Biochemist: Which surface of the target, the PhiH1 repressor-like protein from Halobacteria, does this nanobody cover?

The target sequence is: MMLLQLPTDRLILEELQDGRNLGANIADEIDRHKKTATKRLNQLEDYGLVRNIGRGVYEITPRGEIALAHIDEYDRESDQLEALIESEIESTE

The starting nanobody is: EVQLVESGGGLVQPGGSLRLSCAASGFTFRYMAMAWFRQAPGKEREFVAESTRKGITNYGASVVGRFTMSRDDSKNTVYLQMNSLRAEDTAVYYCAAGIRVNGELYVLYWGQGTLVTVSS

A model of the two together, with the target as the first chain:
């Protein structure tokens, strides 16, 4: 089950829409402790919304883009966002 | 439910101008690339213009210099200003919203279209 932590996860995804970035830089840009940002980046990677491409550099995935496109509809008591991502991502392949 | 609703199409003489609008709802507008495509009868759909989420615009070769796309994130709306219209611009114009997949625009949502007819 995908459990986002808002606003932190949204801010991370926003930063990565601007391009690949180091986890440490992301933490600074969103005004969070590096440990907090790294924990969320690992969780977002487990959800498939971001990808670590090596040496602590992350990028947003198509799944992350779709999640961000519907982030205002996110409800932590529901799996509807996750289901919507699965439906939309199938059309990109 | 995602909706993209185009308006502003109509009949116009060659050399004339039209301004198309597309109102968007059902998604977080500021995070999406927006685009215009068109389809003339019997032809494949053609890319017209794109505005990235940051407002950087790109145009198809057949319309560059004549068409201008803009976006207004506060109104969830994109526009296409079409000047110096020609007969070959006759088509149904579609608003589109999409994401980047492998560096290319991938359209997730399409509008219903608005007809533009350029005729003497």
């Amino acid at each position: 089950m995908m459990l986002l932590q808002l606003p932190t996860d949204r801010l991370i995804l926003e930063e990565l829409q601007d391009g690949r970035n180091l986890g440490a830089n992301i933490a600074d840009e969103i005004d969070r402790h590096k440990k907090t940002a790294t924990k969320r980046l690992n969780q977002l990677e487990d959800y498939g919304l971001v990808r670590n491409i090596g040496r602590g550099v992350y990028e947003i995935t198509p799944r992350g883009e779709i999640a961000l496109a519907h982030i205002d509809e996110y409800d932590r008591e529901s799996d509807q966002l996750e289901a919507l991502i699965e439906s939309e991502i199938e059309s990109t392949e | 439910e995602v909706q993209l609703v185009e308006s502003g199409g109509g009949l116009v003489q060659p050399g004339g101008s039209l301004r198309l609008s597309c109102a968007a709802s059902g998604f977080t507008f500021r995070y999406m690339a927006m685009a215009w495509f068109r389809q003339a009868p019997g032809k494949e759909r053609e890319f017209v213009a794109e505005s990235t989420r940051k407002g950087i615009t790109n145009y198809g070769a057949s319309v560059v210099g004549r068409f201008t796309m803009s976006r207004d994130d506060s109104k969830n709306t994109v526009y296409l200003q079409m000047n110096s219209l020609r007969a070959e611009d006759t088509a149904v114009y579609y608003c589109a919203a999409g994401i980047r997949v492998n560096g290319e625009l991938y359209v997730l949502y399409w509008g219903q279209g608005t007809l533009v007819t350029v005729s003497s």

Structural biologist: It covers a helical surface. The binder's CDR1 loop lies against target residues E14, Q17, L68 and A69, CDR2 meets Q17 and D18, and CDR3 reaches P62, E65, H70, E88, S91 and T92. Numbering runs sequentially along each chain, without an antibody scheme. All structures and outcomes here are computed predictions, with nothing measured in a lab. Each trial starts from the best design so far, the current lead, and is compared with it.

Biochemist: What does M32W, in the binder's CDR1, do in trial 1?

Structural biologist: It brings a large predicted loss. M32 rests against the target's A69, and with tryptophan there the nanobody cannot be placed with confidence. A flexible methionine can probably settle against the helix where a broad, rigid ring has no room.

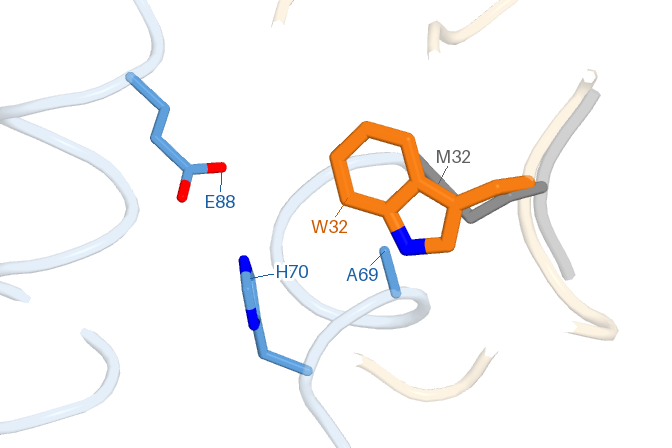
The M32W replacement, with the old side chain in gray, the new one in orange and target residues A69, H70 and E88 in blue. The close-ups each come from a single predicted structure, whose polar contacts are dashed; the description keeps to bonds found in a majority of the models.

Biochemist: Trial 2 pairs T28H with Y31Q in the same loop. How does it fare?

Structural biologist: The variant is predicted to bind much more weakly. T28 sits against the target's A69 and hydrogen-bonds to its backbone, while Y31 hydrogen-bonds to the target's E14 and lies against E14, Q17 and L68. No reliable complex emerges afterward. Histidine may crowd the helix, or glutamine may lack the flat packing surface of a ring, but the effects are not separated.

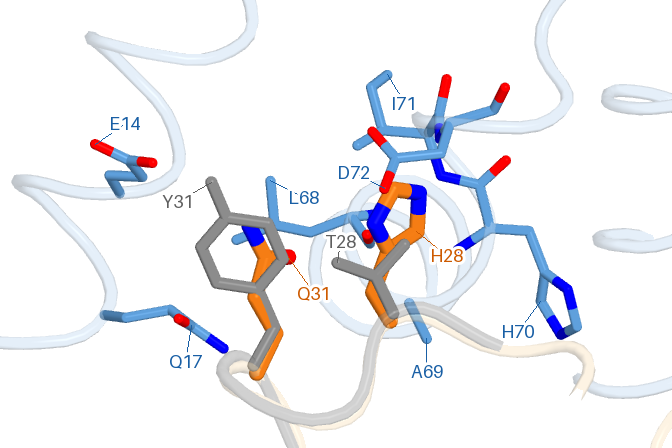
T28H and Y31Q, laid onto the earlier design's pose, near target residues E14, Q17, L68 and A69.

Biochemist: And trial 3, with G26R and F27M in CDR1?

Structural biologist: Computed binding goes down sharply, leaving no dependable arrangement. G26 only grazes the target's H70 and E73, and F27 its A69 and H70, so contacts explain little. Glycine's backbone freedom or phenylalanine's bulk may help shape the loop.

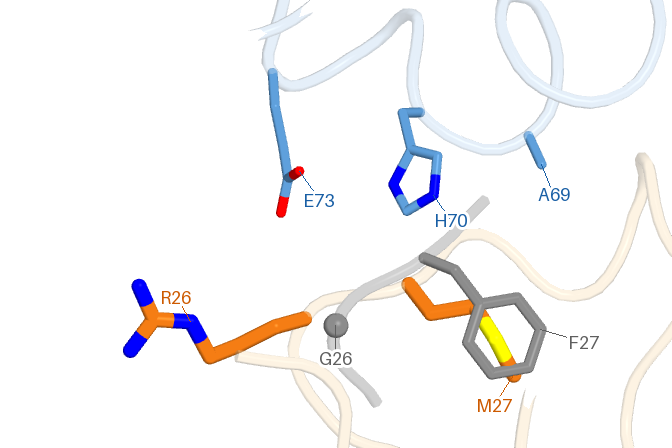
G26R and F27M beside target residues A69, H70 and E73.

Biochemist: What comes of Y31H in trial 4?

Structural biologist: A predicted gain, and this becomes the current lead. Histidine keeps the hydrogen bond to the target's E14, the packing against E14 and L68, and the bond from its own backbone to Q17. It gives up packing against Q17 but adds a hydrogen bond to the backbone of L68. Elsewhere, the binder's T28 now rests against the target's D72, while its I99 loses contact with the target's P62. The smaller polar ring plausibly lets CDR1 sit more snugly.

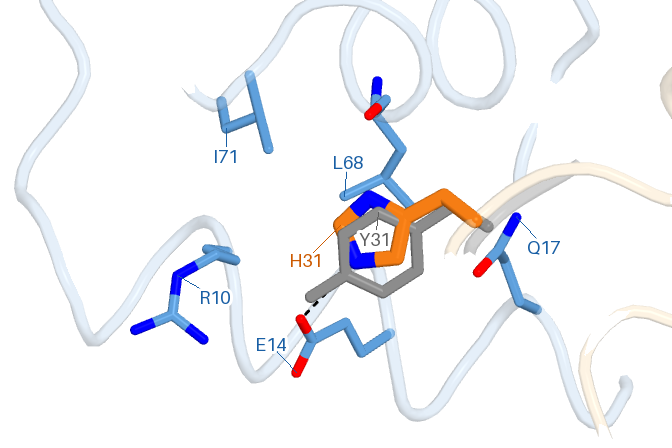
Y31H among target residues R10, E14, Q17, L68 and I71.

Biochemist: Trial 5 changes the neighbouring binder residue, with R30N. What happens?

Structural biologist: The predicted loss is large. In the current lead, R30 forms a salt bridge with the target's D72, despite lying near the target's positive R10. With asparagine, the binding geometry becomes uncertain. I infer that the bridge, which a short neutral side chain cannot make, outweighs the repulsion.

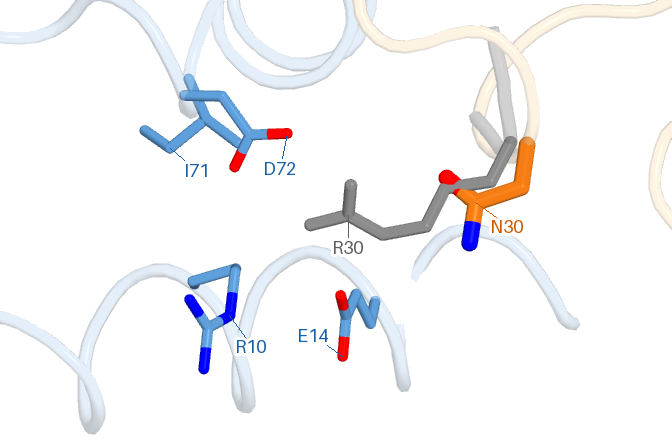
R30N with target residues R10, E14, I71 and D72.

Biochemist: How about trial 6, with K54R in CDR2 and R100G in CDR3?

Structural biologist: Computed binding goes far down, and the variant has no convincing placement. K54 makes a salt bridge with the target's D18, whereas R100 only brushes the target's E65. Arginine preserves the charge at 54, so a loop loosened by glycine is the likelier cause, though this pair alone cannot show that.

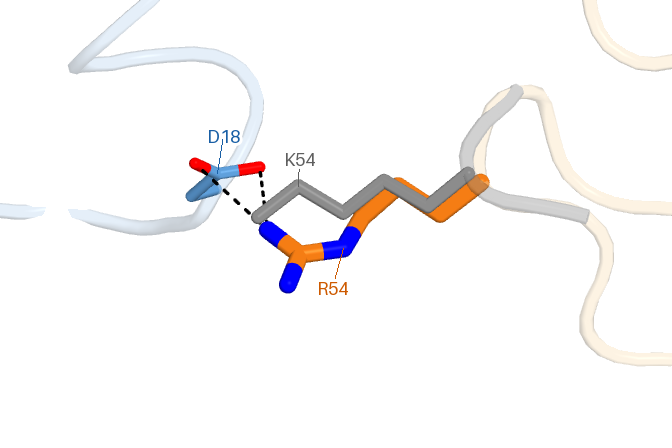
K54R beside target residue D18.

Biochemist: Trial 7 puts I99K and Y106N into CDR3. What is the result?

Structural biologist: It is predicted to bind far more weakly. I99 leans on the target's E65, and Y106 covers the target's S91 and T92, hydrogen-bonding to the S91 backbone. Lysine could in principle pair with E65, yet no trustworthy complex appears. Either replacement may remove useful packing.

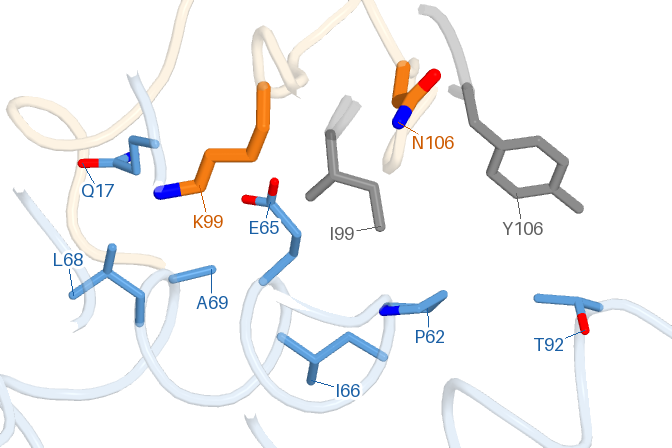
I99K and Y106N with target residues including P62, E65, I66 and T92.

Biochemist: What do H31Y and K54G do in trial 8?

Structural biologist: They give a large predicted loss, with no settled position on the target. Tyrosine undoes the earlier gain at 31, and glycine removes the side chain that pairs with the target's D18. The starting design has a defined interface with Y31, which suggests that losing lysine does additional harm.

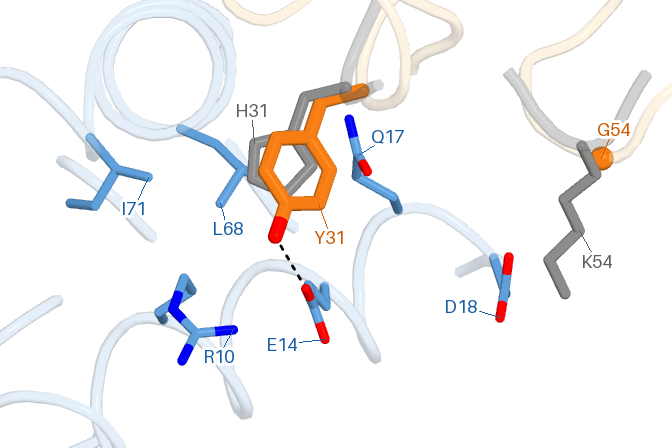
H31Y and K54G near target residues E14, Q17, D18 and L68.

Biochemist: And H31Y with R100G, in trial 9?

Structural biologist: Computed binding goes down steeply, and the docking is unresolved. This variant differs from the starting design only by R100G, so the return to tyrosine seems insufficient as an explanation. R100's faint contact with the target's E65 does not explain it either. Its role may be to support the conformation of CDR3.

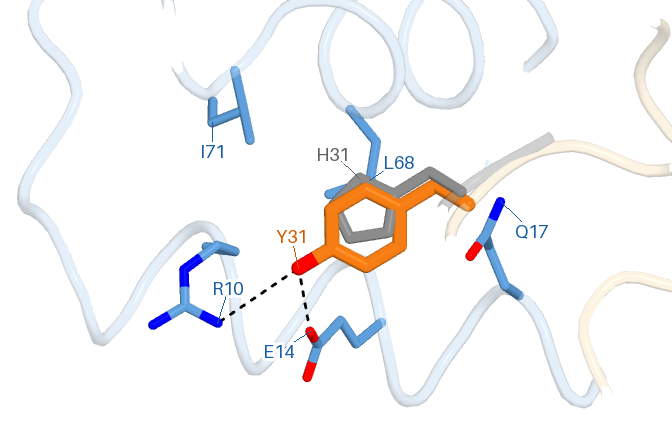
H31Y among target residues R10, E14, Q17, L68 and I71.

Biochemist: Trial 10 takes K54R alone. How does it compare?

Structural biologist: Predicted binding is essentially unchanged, and the current lead keeps lysine. Arginine makes the same salt bridge with the target's D18, so either positive side chain appears to serve. That also points to R100G as the damaging replacement in trial 6.

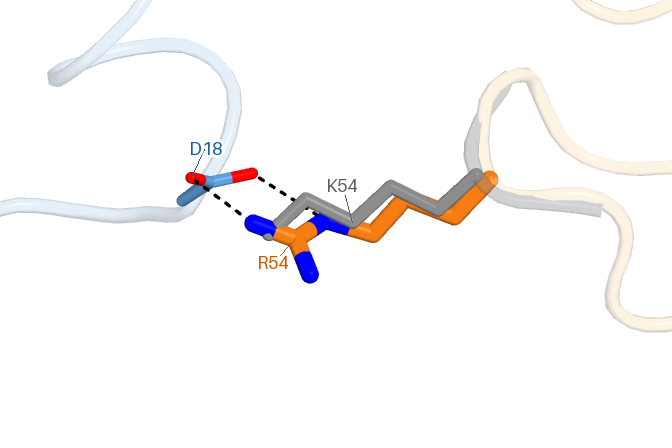
K54R next to target residue D18.

Biochemist: What about F27S and T28E, in CDR1, for trial 11?

Structural biologist: The pair is predicted to bind much more weakly, with no clear way of sitting on the target. F27 hardly meets the target, but T28 fits against its A69 and D72 and hydrogen-bonds to their backbones. Glutamate would bring a longer, negative side chain close to the acidic D72, while serine at 27 might undermine the loop. Either could be responsible.

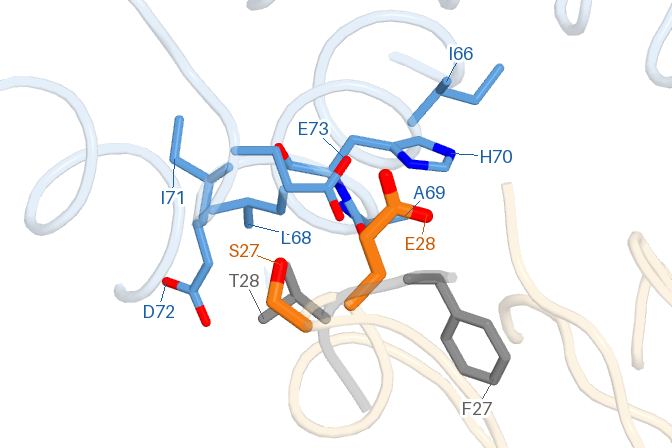
F27S and T28E, laid onto the earlier design's pose, near target residues A69, H70, D72 and E73.

Biochemist: Trial 12 combines H31Y with I99V. Where does that land?

Structural biologist: At a large predicted loss, without a reliable bound structure. Besides giving up histidine, the binder shortens the side chain that rests against the target's E65. Only I99V distinguishes this variant from the starting design, suggesting that even one carbon matters there, at least alongside Y31.

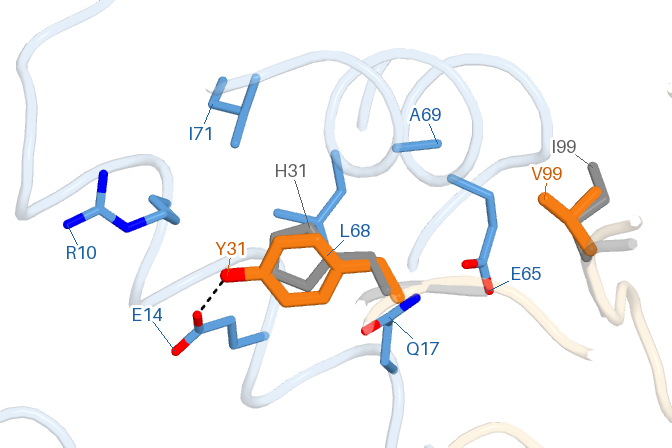
H31Y and I99V with target residues including E14, Q17, E65 and L68.

Biochemist: What follows from R53E, in CDR2, in trial 13?

Structural biologist: Computed binding goes down a long way. R53 lies along the target's Q17, hydrogen-bonds to it and forms a salt bridge with D18. The glutamate variant cannot be positioned reliably, most likely because reversing the charge turns attraction to D18 into repulsion.

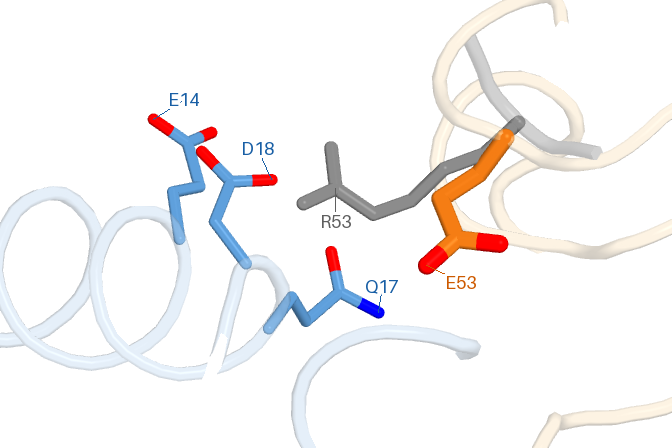
R53E, laid onto the earlier design's pose, beside target residues E14, Q17 and D18.

Biochemist: And trial 14, with T28W and R100N?

Structural biologist: That is a large predicted loss, and no well-defined complex results. Tryptophan may be too bulky for threonine's place against the target's A69 and D72, and losing R100 may disturb CDR3. These trials change T28 only alongside another residue, so its own contribution remains an inference.

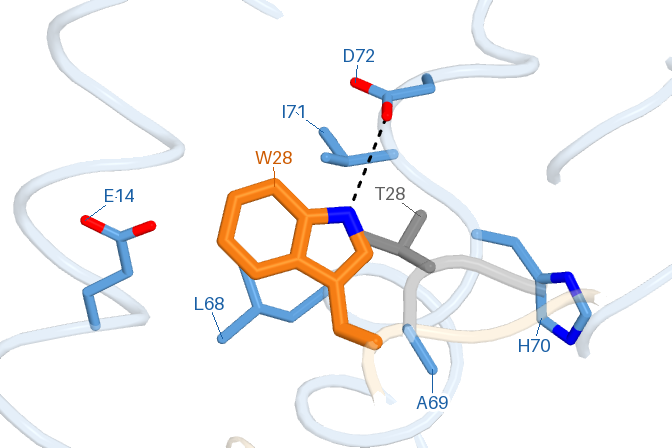
T28W near target residues L68, A69, H70, I71 and D72.

Biochemist: Trial 15 makes V101I and Y106F in CDR3. How does it fare?

Structural biologist: It is predicted to bind more tightly, and both replacements enter the current lead. I101 keeps valine's contact with the target's P62 and also reaches T92. F106 still lies against the target's S91 and T92, although the hydrogen bond to the S91 backbone is gone. Extra nonpolar packing may suit this patch, but neither replacement can be credited alone.

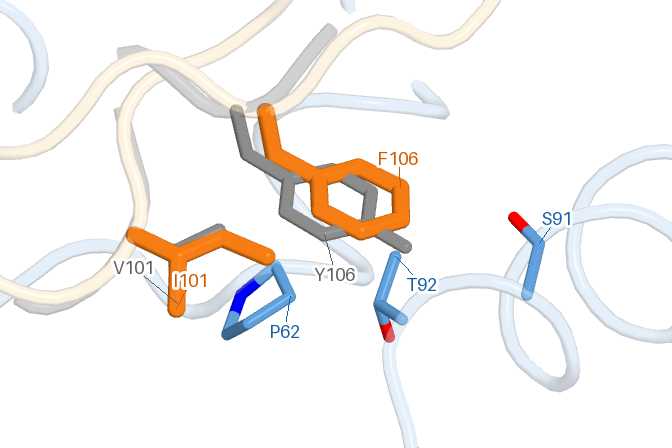
V101I and Y106F with target residues P62, S91 and T92.

Biochemist: What do G103S and F106Y, in the same loop, do in trial 16?

Structural biologist: Computed binding goes down markedly. Neither glycine nor serine at 103 makes lasting contact with the target. Tyrosine at 106 only skims the target's T92, where phenylalanine sits against both S91 and T92. Since tyrosine packs there in earlier designs, its hydroxyl is not a sufficient explanation. Serine may reshape the loop, or tyrosine may fit poorly alongside the binder's I101.

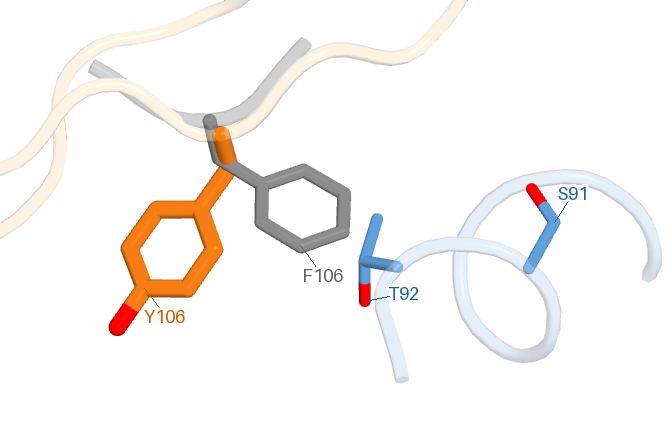
F106Y beside target residues S91 and T92.

Biochemist: How about trial 17, with I99L and L108F in CDR3?

Structural biologist: The outcome is a large predicted loss. L99 keeps the contact with the target's E65 and adds I66. F108 presses against the target's E88 and T92, which leucine only grazes, and the binder's T28 gains a hydrogen bond to the target's I71 backbone. However, H31 loses its hydrogen bonds with the target's Q17 and L68, and F106 comes away from the target's S91. The new packing may shift the nanobody at the expense of more valuable interactions.

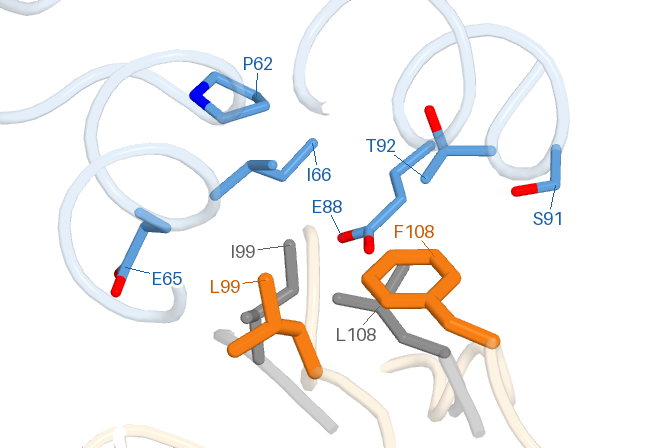
I99L and L108F with target residues P62, E65, I66, E88, S91 and T92.

Biochemist: Which design is best overall?

Structural biologist: The one from trial 15, carrying Y31H, V101I and Y106F. It is predicted to bind far more tightly than the starting nanobody, with moderate confidence in the modelled interface.

Its sequence is: EVQLVESGGGLVQPGGSLRLSCAASGFTFRHMAMAWFRQAPGKEREFVAESTRKGITNYGASVVGRFTMSRDDSKNTVYLQMNSLRAEDTAVYYCAAGIRINGELFVLYWGQGTLVTVSS

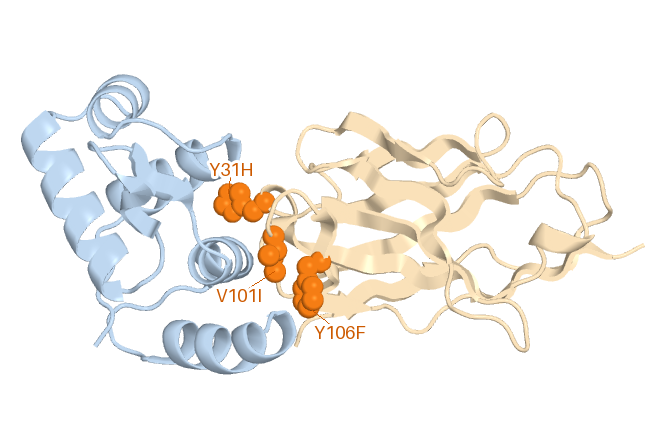
The whole final complex, with the target in pale blue, the binder in pale orange and the side chains changed by Y31H, V101I and Y106F as orange spheres.

Biochemist: So what does this target want from a binder?

Structural biologist: In CDR1, the predictions favor a close fit: histidine at 31 to bond with the target's E14 and L68, flexible methionine at 32 against its A69, and probably a small polar residue like threonine at 28. They favor positive charge facing the target's aspartates, with R30 at D72, and R53 plus lysine or arginine at 54 at D18. In CDR3, they favor isoleucine at 99 against the target's E65, and I101 together with F106 over its P62, S91 and T92. The binder's Y109 hydrogen-bonds to the target's H70 and E88, but is never varied.

They disfavor tryptophan at binder position 32, removing or reversing those positive charges, and glycine at 100. Binder positions with little target contact, including 26, 27, 103 and 108, also call for caution, although that evidence comes from paired replacements. Added packing appears to be a poor trade when it costs the hydrogen bonds around the binder's H31.